An asparagine in a loop of the ribonuclease P protein component from Hahella lay right where the two chains of a designed antibody Fv met, hydrogen-bonded to both. Around it were prolines, more polar loop residues and a histidine, the surface against which the mutants below were compared. All structures and outcomes here were computed, with nothing measured at the bench.

Target: MSTYEFPRSLRLLKPGDFRNVFEQAEYKAGHPALLLLARSNQCNCPRLGLVIAKRNVKLSTGRNRVKRIIRDRFRLQQHQLPPIDIVVIARRPLADIDNAELHQCMVKLLAKLSRQYESNPPDRSSSSTA

Starting design: VH: QVQLQESGPGLVKPSETLSLTCTVSGFTRSRARRHWVRQAPGKGLEWLGVIQYSGDTNYNTPFTSRLTISVDTSKNQFSLKLSSVTAADTAVYYCARQKGSSLHHWGQGTLVTVSS VL: EIVLTQSPDFQSVTPKEKVTITCRASQSVSSFLHWYQQKPDQSPKLLIKHASRLESGIPSRFSGSGSGTDFTLTINSLEAEDAATYYCQQSHGKNITFGQGTKLEIK

Modelled complex:
């Protein structure tokens, strides 16, 4: 029995959903190959959106490969994620990352987002808060 | 160890506003979502609504015109106001804190009776 | 609104027996379905999260299964202390909903 489905309800589907995360990101986790931006959502489940532009991953088979792996890691970790909207943004090195490295990268980045969500807000000292 | 405790008047007159406070201890601050749930005597659990750290709220549809949930982060408290109450609003009121997708921490509950 | 319908509403059971409680959702909730136990005059207590994940400190005689619309809570060898009302709750939709409850009594 699959308890790790990835239905449409766990996906960012509307341009407005992506825009909210871009303009009002509350959390982020970076890697040379990709950037995760996130924001608390209005539902009770984590949701995922991907921005894997052709300029960063030229071949369609390459884009499909990285999208599959990113979605798989999200699907498998969904029960540990808080109710945030996550946008995964490709950077150029993503095209050359191997499968094992991408899996490990996503594990670490998703965990970082979860830690940021659960942590106390930082002291306000110079507008350095995210 | 998160602990939640409801407080407020146990008796409210019809047409008045029911007002409750939930005090959270065991954490100094948290972005976890905070919920109100009630249970009429002998009945099941009924979700009322939720408030996020940002102050954003979502209320169960029957209560959208009468319900206000708010947070006081300086006191680690959140509150419930339900206006224009009737006998149908007599219930045990619980506050709860979300962890992941489930309601992991619950208060003891407080009975509120609506009676003239 | 996602309606959760539990079955049965009430069951009187003998200790050591296997008990099965079902929860049916009016539309798919994926795996975002949780089970709670409520003893008389007590707050609800989380038993199972995400359909099948046993919460820490809950006896292994409790288990859960299902996804989508059909879910089951199982108590393999009922203990006297398991006399309680059991609720399913979905967190897939924007609004949280609970099932109507299943009351278990011990003969």
């Amino acid at each position: 029995m699959s308890t790790y489905e990835f239905p449409r309800s766990l996906r960012l589907l509307k341009p407005g959903d992506f825009r909210n995360v871009f303009e009002q990101a509350e959390y982020k986790a970076g890697h040379p190959a990709l950037l995760l931006l996130a924001r608390s959502n209005q539902c009770n489940c984590p949701r995922l959106g991907l921005v894997i532009a052709k300029r960063n991953v030229k071949l369609s088979t390459g884009r499909n490969r990285v999208k599959r792996i990113i979605r798989d890691r999200f699907r498998l970790q969904q029960h540990q994620l808080p109710p945030i909207d996550i946008v995964v943004i490709a950077r150029r090195p993503l095209a050359d990352i191997d499968n094992a490295e991408l899996h490990q990268c996503m594990v670490k980045l998703l965990a970082k987002l979860s830690r940021q969500y659960e942590s106390n807000p930082p002291d306000r000292s110079s507008s350095s808060t995210a | 160890q998160v602990q939640l405790q409801e407080s407020g008047p146990g008796l409210v007159k019809p047409s008045e506003t029911l007002s409750l406070t939930c005090t959270v201890s065991g954490f100094t601050r948290s972005r976890a979502r905070r919920h109100w749930v009630r249970q009429a005597p002998g009945k099941g659990l009924e979700w009322l609504g939720v408030i996020q750290y940002s102050g954003d709220t979502n209320y169960n549809t029957p209560f959208t015109s009468r319900l206000t949930i708010s947070v006081d982060t300086s006191k680690n408290q959140f509150s419930l106001k339900l206006s224009s109450v009737t006998a149908a609003d007599t219930a045990v009121y619980y506050c709860a804190r979300q962890k992941g997708s489930s309601l992991h921490h619950w208060g003891q509950g407080t009975l509120v009776t609506v009676s003239s | 609104e996602i309606v959760l319908t539990q079955s049965p509403d009430f069951q009187s059971v003998t200790p050591k027996e296997k008990v099965t409680i079902t929860c049916r959702a009016s539309q798919s909730v994926s795996s975002f379905l949780h089970w709670y136990q409520q003893k008389p005059d007590q707050s609800p207590k989380l038993l199972i999260k995400h359909a099948s994940r046993l919460e820490s400190g809950i006896p292994s005689r409790f288990s859960g299964s299902g996804s989508g619309t059909d879910f089951t809570l199982t108590i393999n060898s009922l203990e006297a202390e398991d006399a309680a009302t059991y609720y399913c709750q979905q967190s897939h939709g924007k609004n949280i909903t609970f099932g109507q409850g299943t009351k278990l009594e011990i003969k």

HC and LC mark the antibody's heavy and light chains, each numbered sequentially. Every mutant was built on the best design so far and compared with it, and only predicted gains were carried forward.

## HC Gln52→Leu

In CDR-H2, HC Gln52 hydrogen-bonded to the target's Gln42 and to the backbone of its Asn41. Leucine brought a large predicted loss. The mutant could not be placed reliably on the target. Leucine is similar in size but has no amide, so it probably left those polar groups without a partner.

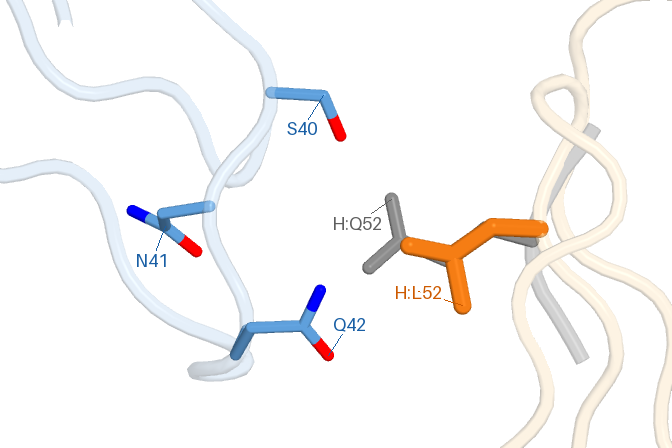
HC Gln52→Leu, with the old side chain in gray, the new one in orange, and target Ser40, Asn41 and Gln42 in blue. Throughout, dashed lines are the polar contacts of just the one model drawn; the text goes by what most predictions agree on, which may be fewer bonds.

## HC Arg33→Trp

HC Arg33, in CDR-H1, hydrogen-bonded to the target backbone at Asn41, Cys43 and Pro83. It also bonded to the Asn41 side chain and lay against Pro83. The predicted loss with tryptophan was severe, and no dependable binding pose emerged. Arginine can donate hydrogen bonds in several directions, which a rigid indole with one NH presumably could not match.

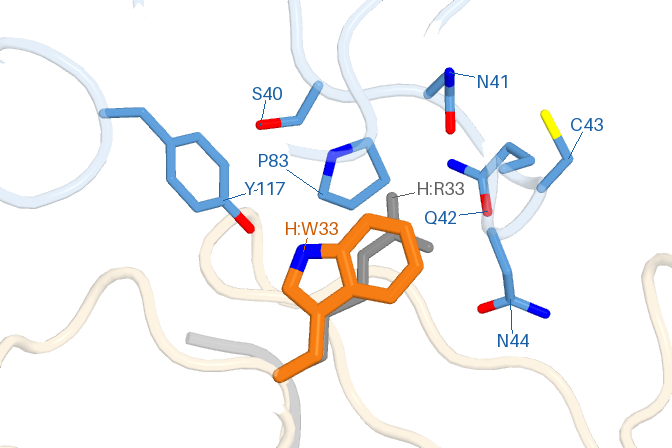
HC Arg33→Trp, laid onto the earlier design's pose, near target Asn41, Cys43 and Pro83.

## LC His50→Asn

LC His50 of CDR-L2 rested against target His79. Changing it to asparagine gave a predicted loss. The new residue kept that contact and added a hydrogen bond to His79, but two bonds disappeared elsewhere: HC Arg31 to target Tyr27, and HC Ser101 to the backbone of target Asn44. Those may have outweighed the local addition.

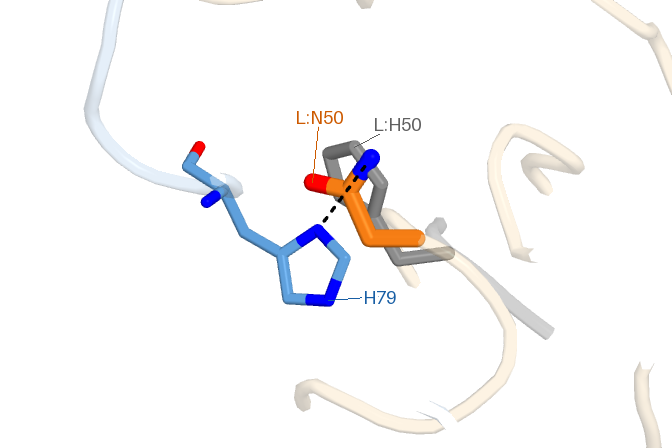
LC His50→Asn beside target His79.

## LC Ser30→Asn

In CDR-L1, LC Ser30 only grazed target Glu5 and Pro7. Asparagine left the prediction about where it was. It settled against Pro7, and LC His50 gained a hydrogen bond to the backbone of target His79, while LC His92 stopped packing against target Ser9. These small shifts may have cancelled out.

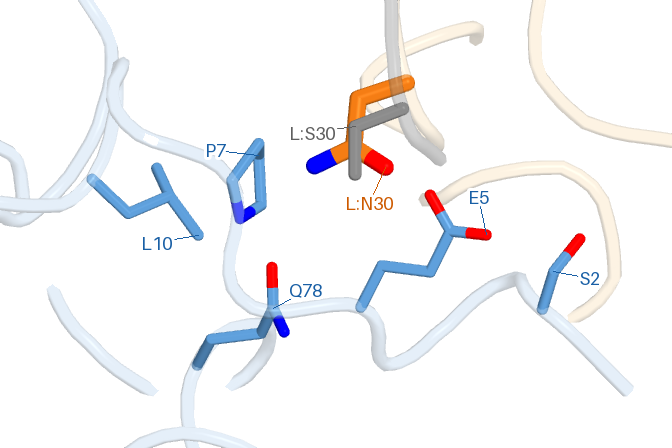
LC Ser30→Asn near target Glu5, Pro7 and Leu10.

## HC Gly100→Leu

With no side chain, HC Gly100 in CDR-H3 made only faint contact with target Pro83. Leucine produced a predicted gain and was carried forward.

The new side chain lay along target Gln80, Leu81 and Pro82, probably burying loop surface that glycine had left uncovered. HC Arg33 and HC Gln52 also picked up hydrogen bonds to target Ser40, although LC His92 lost its packing against target Ser9.

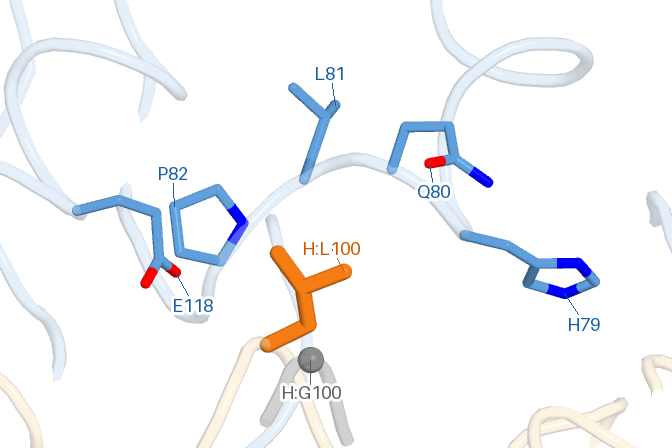
HC Gly100→Leu with target Gln80, Leu81 and Pro82.

## LC Phe32→Tyr

The ring of LC Phe32, in CDR-L1, sat among target Leu10, Cys45, Pro46 and His79. A predicted gain followed the change to tyrosine, which joined HC Leu100 in the best design so far.

Tyrosine kept all those neighbors and also reached target Gln78, packing against it and forming a hydrogen bond. The likely benefit was that the added hydroxyl found a polar partner without disturbing the ring's fit.

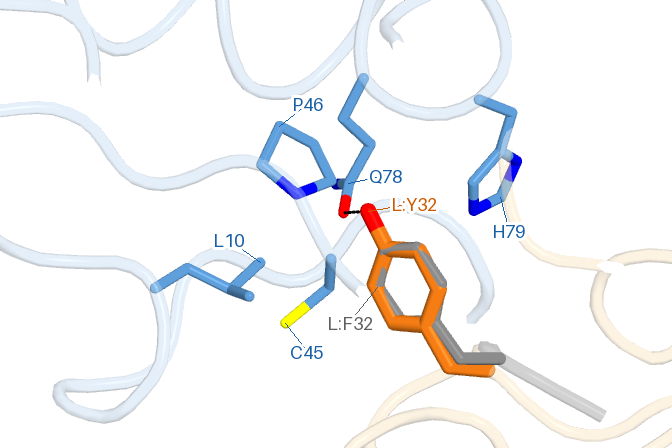
LC Phe32→Tyr among target Leu10, Cys45, Pro46, Gln78 and His79.

## LC Ser31→Gly

Next door, LC Ser31 touched target Thr3 and hydrogen-bonded to both its backbone and target His79. Removing the side chain made no real predicted difference. Glycine hardly reached either residue, while HC Gln52 formed a bond to target Gln42. The serine's bonds may have been worth little more than those the same groups could make with water.

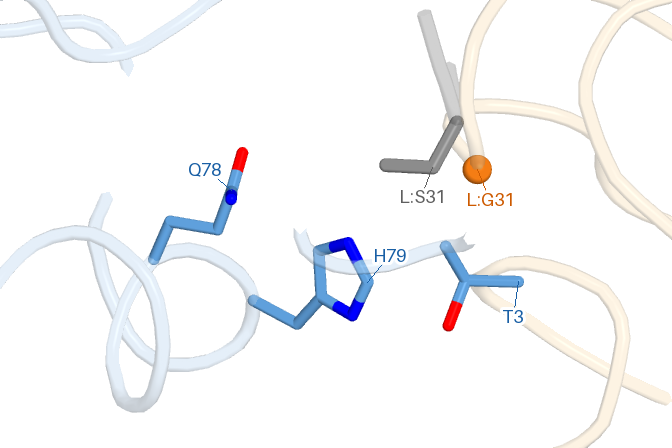
LC Ser31→Gly near target Thr3, Gln78 and His79.

## LC His92→Phe

In CDR-L3, LC His92 contacted target Ser9 and hydrogen-bonded to it. The phenylalanine mutant showed a predicted gain and became the best design so far.

Its ring lay against target Pro7 and Cys45 instead. HC Gln52 gained its bond to target Gln42, while the HC Arg33 and HC Gln52 bonds to target Ser40 disappeared, as did the HC Ser101 bond to the backbone of target Asn44. Covering nonpolar proline and cysteine surface apparently counted for more than the bonds given up.

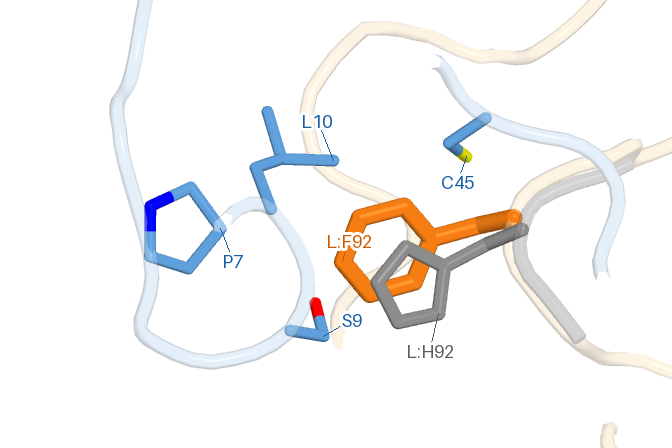
LC His92→Phe with target Pro7, Ser9, Leu10 and Cys45.

## LC Tyr32→Ile

LC Tyr32 now nestled against target Cys45, Pro46, Gln78 and His79, still bonded to Gln78. Isoleucine caused a large predicted loss. It only brushed Cys45 and His79, and LC Phe92 came away from target Pro7 and Cys45. New contacts from LC Ser31 to target Ser2 and Thr3 did not compensate. A short, branched side chain probably could not span the space that either aromatic ring had filled.

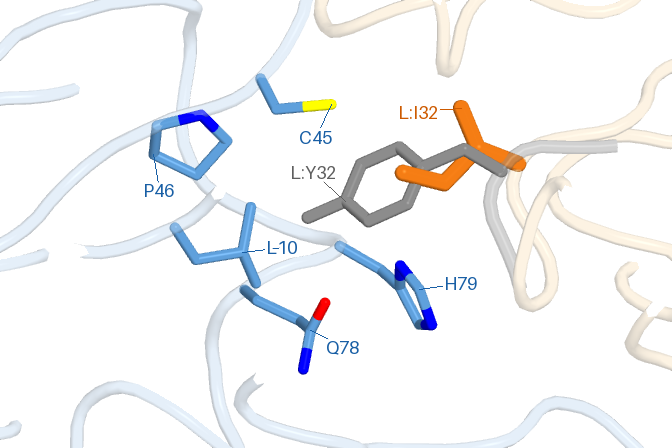
LC Tyr32→Ile among target Cys45, Pro46, Gln78 and His79.

## HC Gln98→Ser

HC Gln98, in CDR-H3, had just a glancing contact with target Pro83. Shortening it to serine led to a predicted loss. Serine made no lasting target contact, HC Tyr53 left target Pro121, and LC Phe92 traded target Cys45 for Ser9, though the HC bonds to target Ser40 returned. The glutamine's own contact does not explain the result; it may have helped position the surrounding loops.

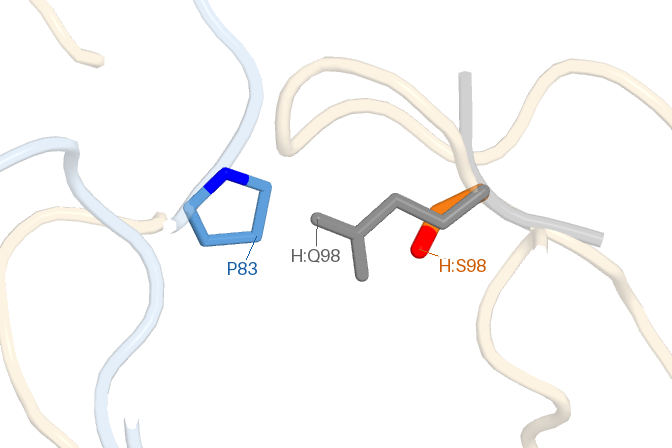
HC Gln98→Ser near target Pro83.

## HC Ser101→Tyr

By this point, HC Ser101 in CDR-H3 only skimmed target Asn44. With tyrosine there, the predicted loss was large.

The ring touched target Asn44, Cys45, Pro46, Leu81, Pro82 and Pro83, and the side chain bonded to the backbone of Leu81 and Pro82. But HC Arg33 exchanged its bond to the Pro83 backbone for one to Asn44, LC Tyr32 lost Pro46, and LC Phe92 lost target Pro7. Tyrosine seems to have made its contacts by crowding better-placed neighbors.

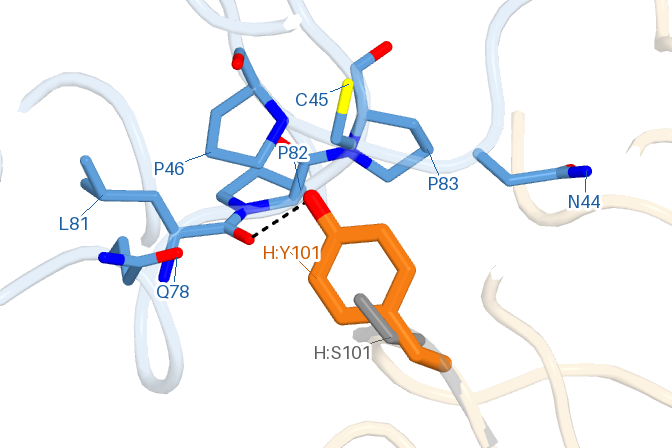
HC Ser101→Tyr with target Asn44, Pro46, Leu81, Pro82 and Pro83.

## LC His50→Leu

LC His50 still leaned on target His79, and replacing it with leucine gave a steep predicted loss. Leucine also touched His79, and its backbone bonded to target Ser2. LC Ser31 lost its bond to His79, but the glycine mutant had shed that bond without cost. The contacts therefore leave the result largely unexplained, though a purely nonpolar side chain may suit this polar spot poorly.

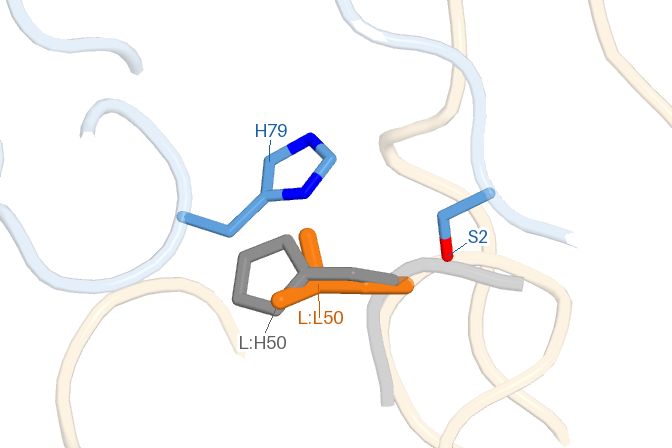
LC His50→Leu with target Ser2 and His79.

## HC Phe27→Met

HC Phe27 of CDR-H1 lay against target Asn120. Methionine yielded neither a predicted gain nor a loss. It had no consistent contact with the target, which suggests that the ring's contact had contributed little.

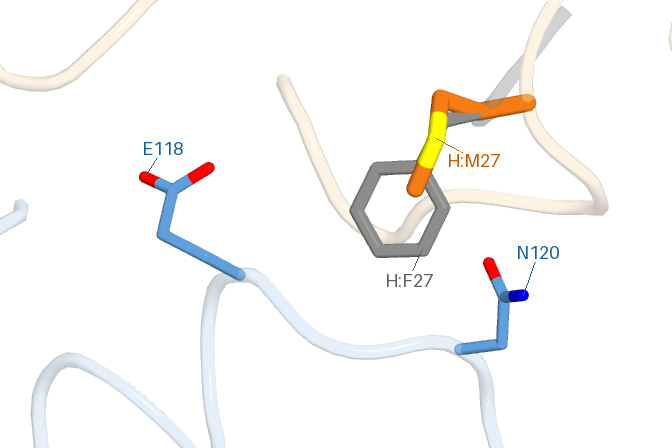
HC Phe27→Met near target Glu118 and Asn120.

## HC Ser30→Thr

In the same CDR, HC Ser30 touched Glu118 on a target helix. The prediction was essentially unchanged with threonine. It made only marginal contact with target Glu118 and Asn120, so its extra methyl group apparently found nothing useful to fill.

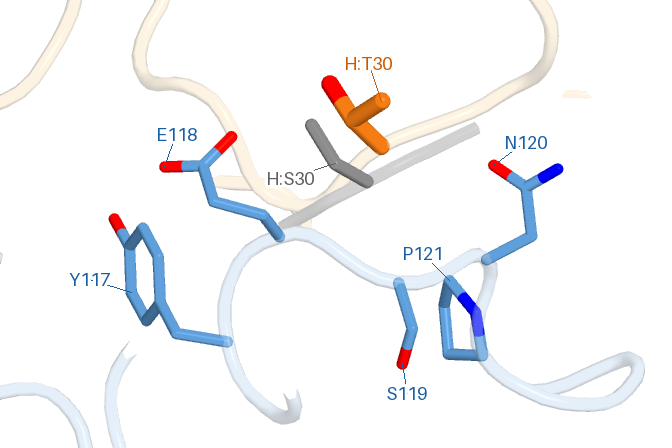
HC Ser30→Thr near target Tyr117, Glu118 and Asn120.

## LC Ile96→Thr

LC Ile96, in CDR-L3, scarcely reached target Asn44. The threonine mutant was predicted to be about equal. Its contact was just as faint, and HC Arg33 lost its bond to the backbone of target Pro83. This position probably lay too far from the target for the added polarity to matter.

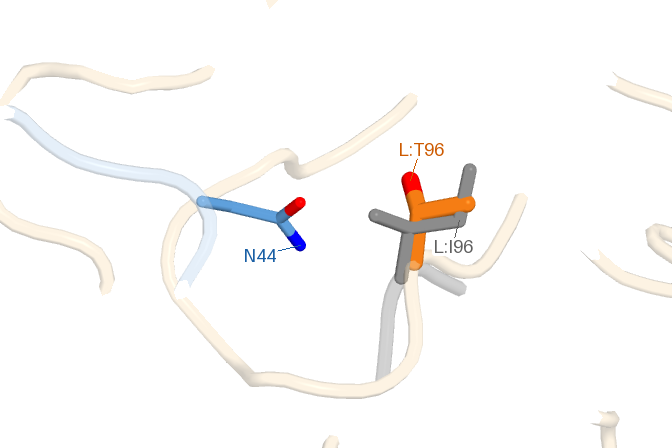
LC Ile96→Thr near target Asn44.

## LC His50→Asn in a different background

LC His50, packed against target His79, was again changed to asparagine, now alongside HC Leu100, LC Tyr32 and LC Phe92. The prediction held level, and histidine stayed. Asparagine touched and bonded to His79 as before, but this time no contacts were lost elsewhere. The retained changes may together have steadied the interface enough to tolerate it.

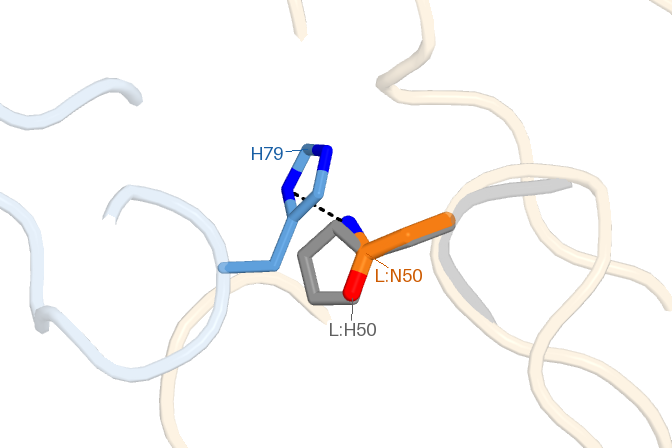
LC His50→Asn next to target His79.

## The best design and what the target wants

The best design overall combined HC Gly100→Leu + LC Phe32→Tyr + LC His92→Phe. It showed a large predicted gain over the start, with a confidently modelled interface.

Final design: VH: QVQLQESGPGLVKPSETLSLTCTVSGFTRSRARRHWVRQAPGKGLEWLGVIQYSGDTNYNTPFTSRLTISVDTSKNQFSLKLSSVTAADTAVYYCARQKLSSLHHWGQGTLVTVSS VL: EIVLTQSPDFQSVTPKEKVTITCRASQSVSSYLHWYQQKPDQSPKLLIKHASRLESGIPSRFSGSGSGTDFTLTINSLEAEDAATYYCQQSFGKNITFGQGTKLEIK

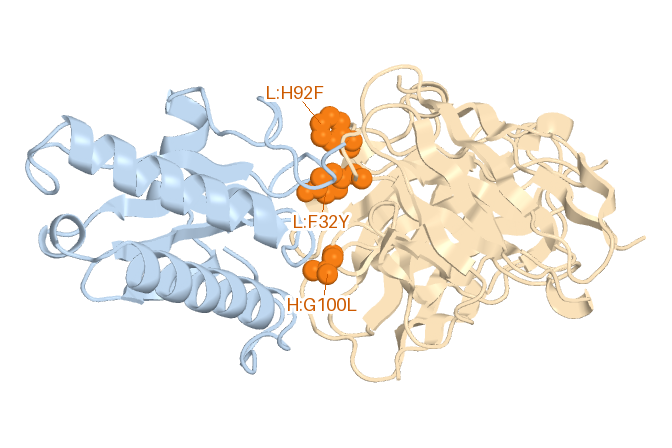
The whole final complex, with the target in pale blue, the antibody in pale orange, and side chains that differ from the start as orange spheres.

The predictions favor polar partners for the target loop from Asn41 to Asn44. That means arginine at HC 33 and glutamine at HC 52, with further modelled hydrogen bonds from HC Asp56 and the backbones of LC Gly93 and LC Lys94. On the proline-rich surfaces nearby, they favor nonpolar packing: leucine at HC 100 against target Gln80 to Pro82, and phenylalanine at LC 92 against target Pro7 and Cys45. LC 32 calls for an aromatic ring, preferably a tyrosine that can bond to target Gln78.

They also favor keeping glutamine at HC 98, a small residue at HC 101 and a polar one at LC 50, where histidine was the safest. HC 27 and 30 and LC 30, 31 and 96 each tolerated the one alternative tried. The changes to avoid are those that trade the central hydrogen-bonding side chains for hydrophobic ones, remove the ring at LC 32, or add a bulky ring at HC 101, however many new contacts it appears to offer.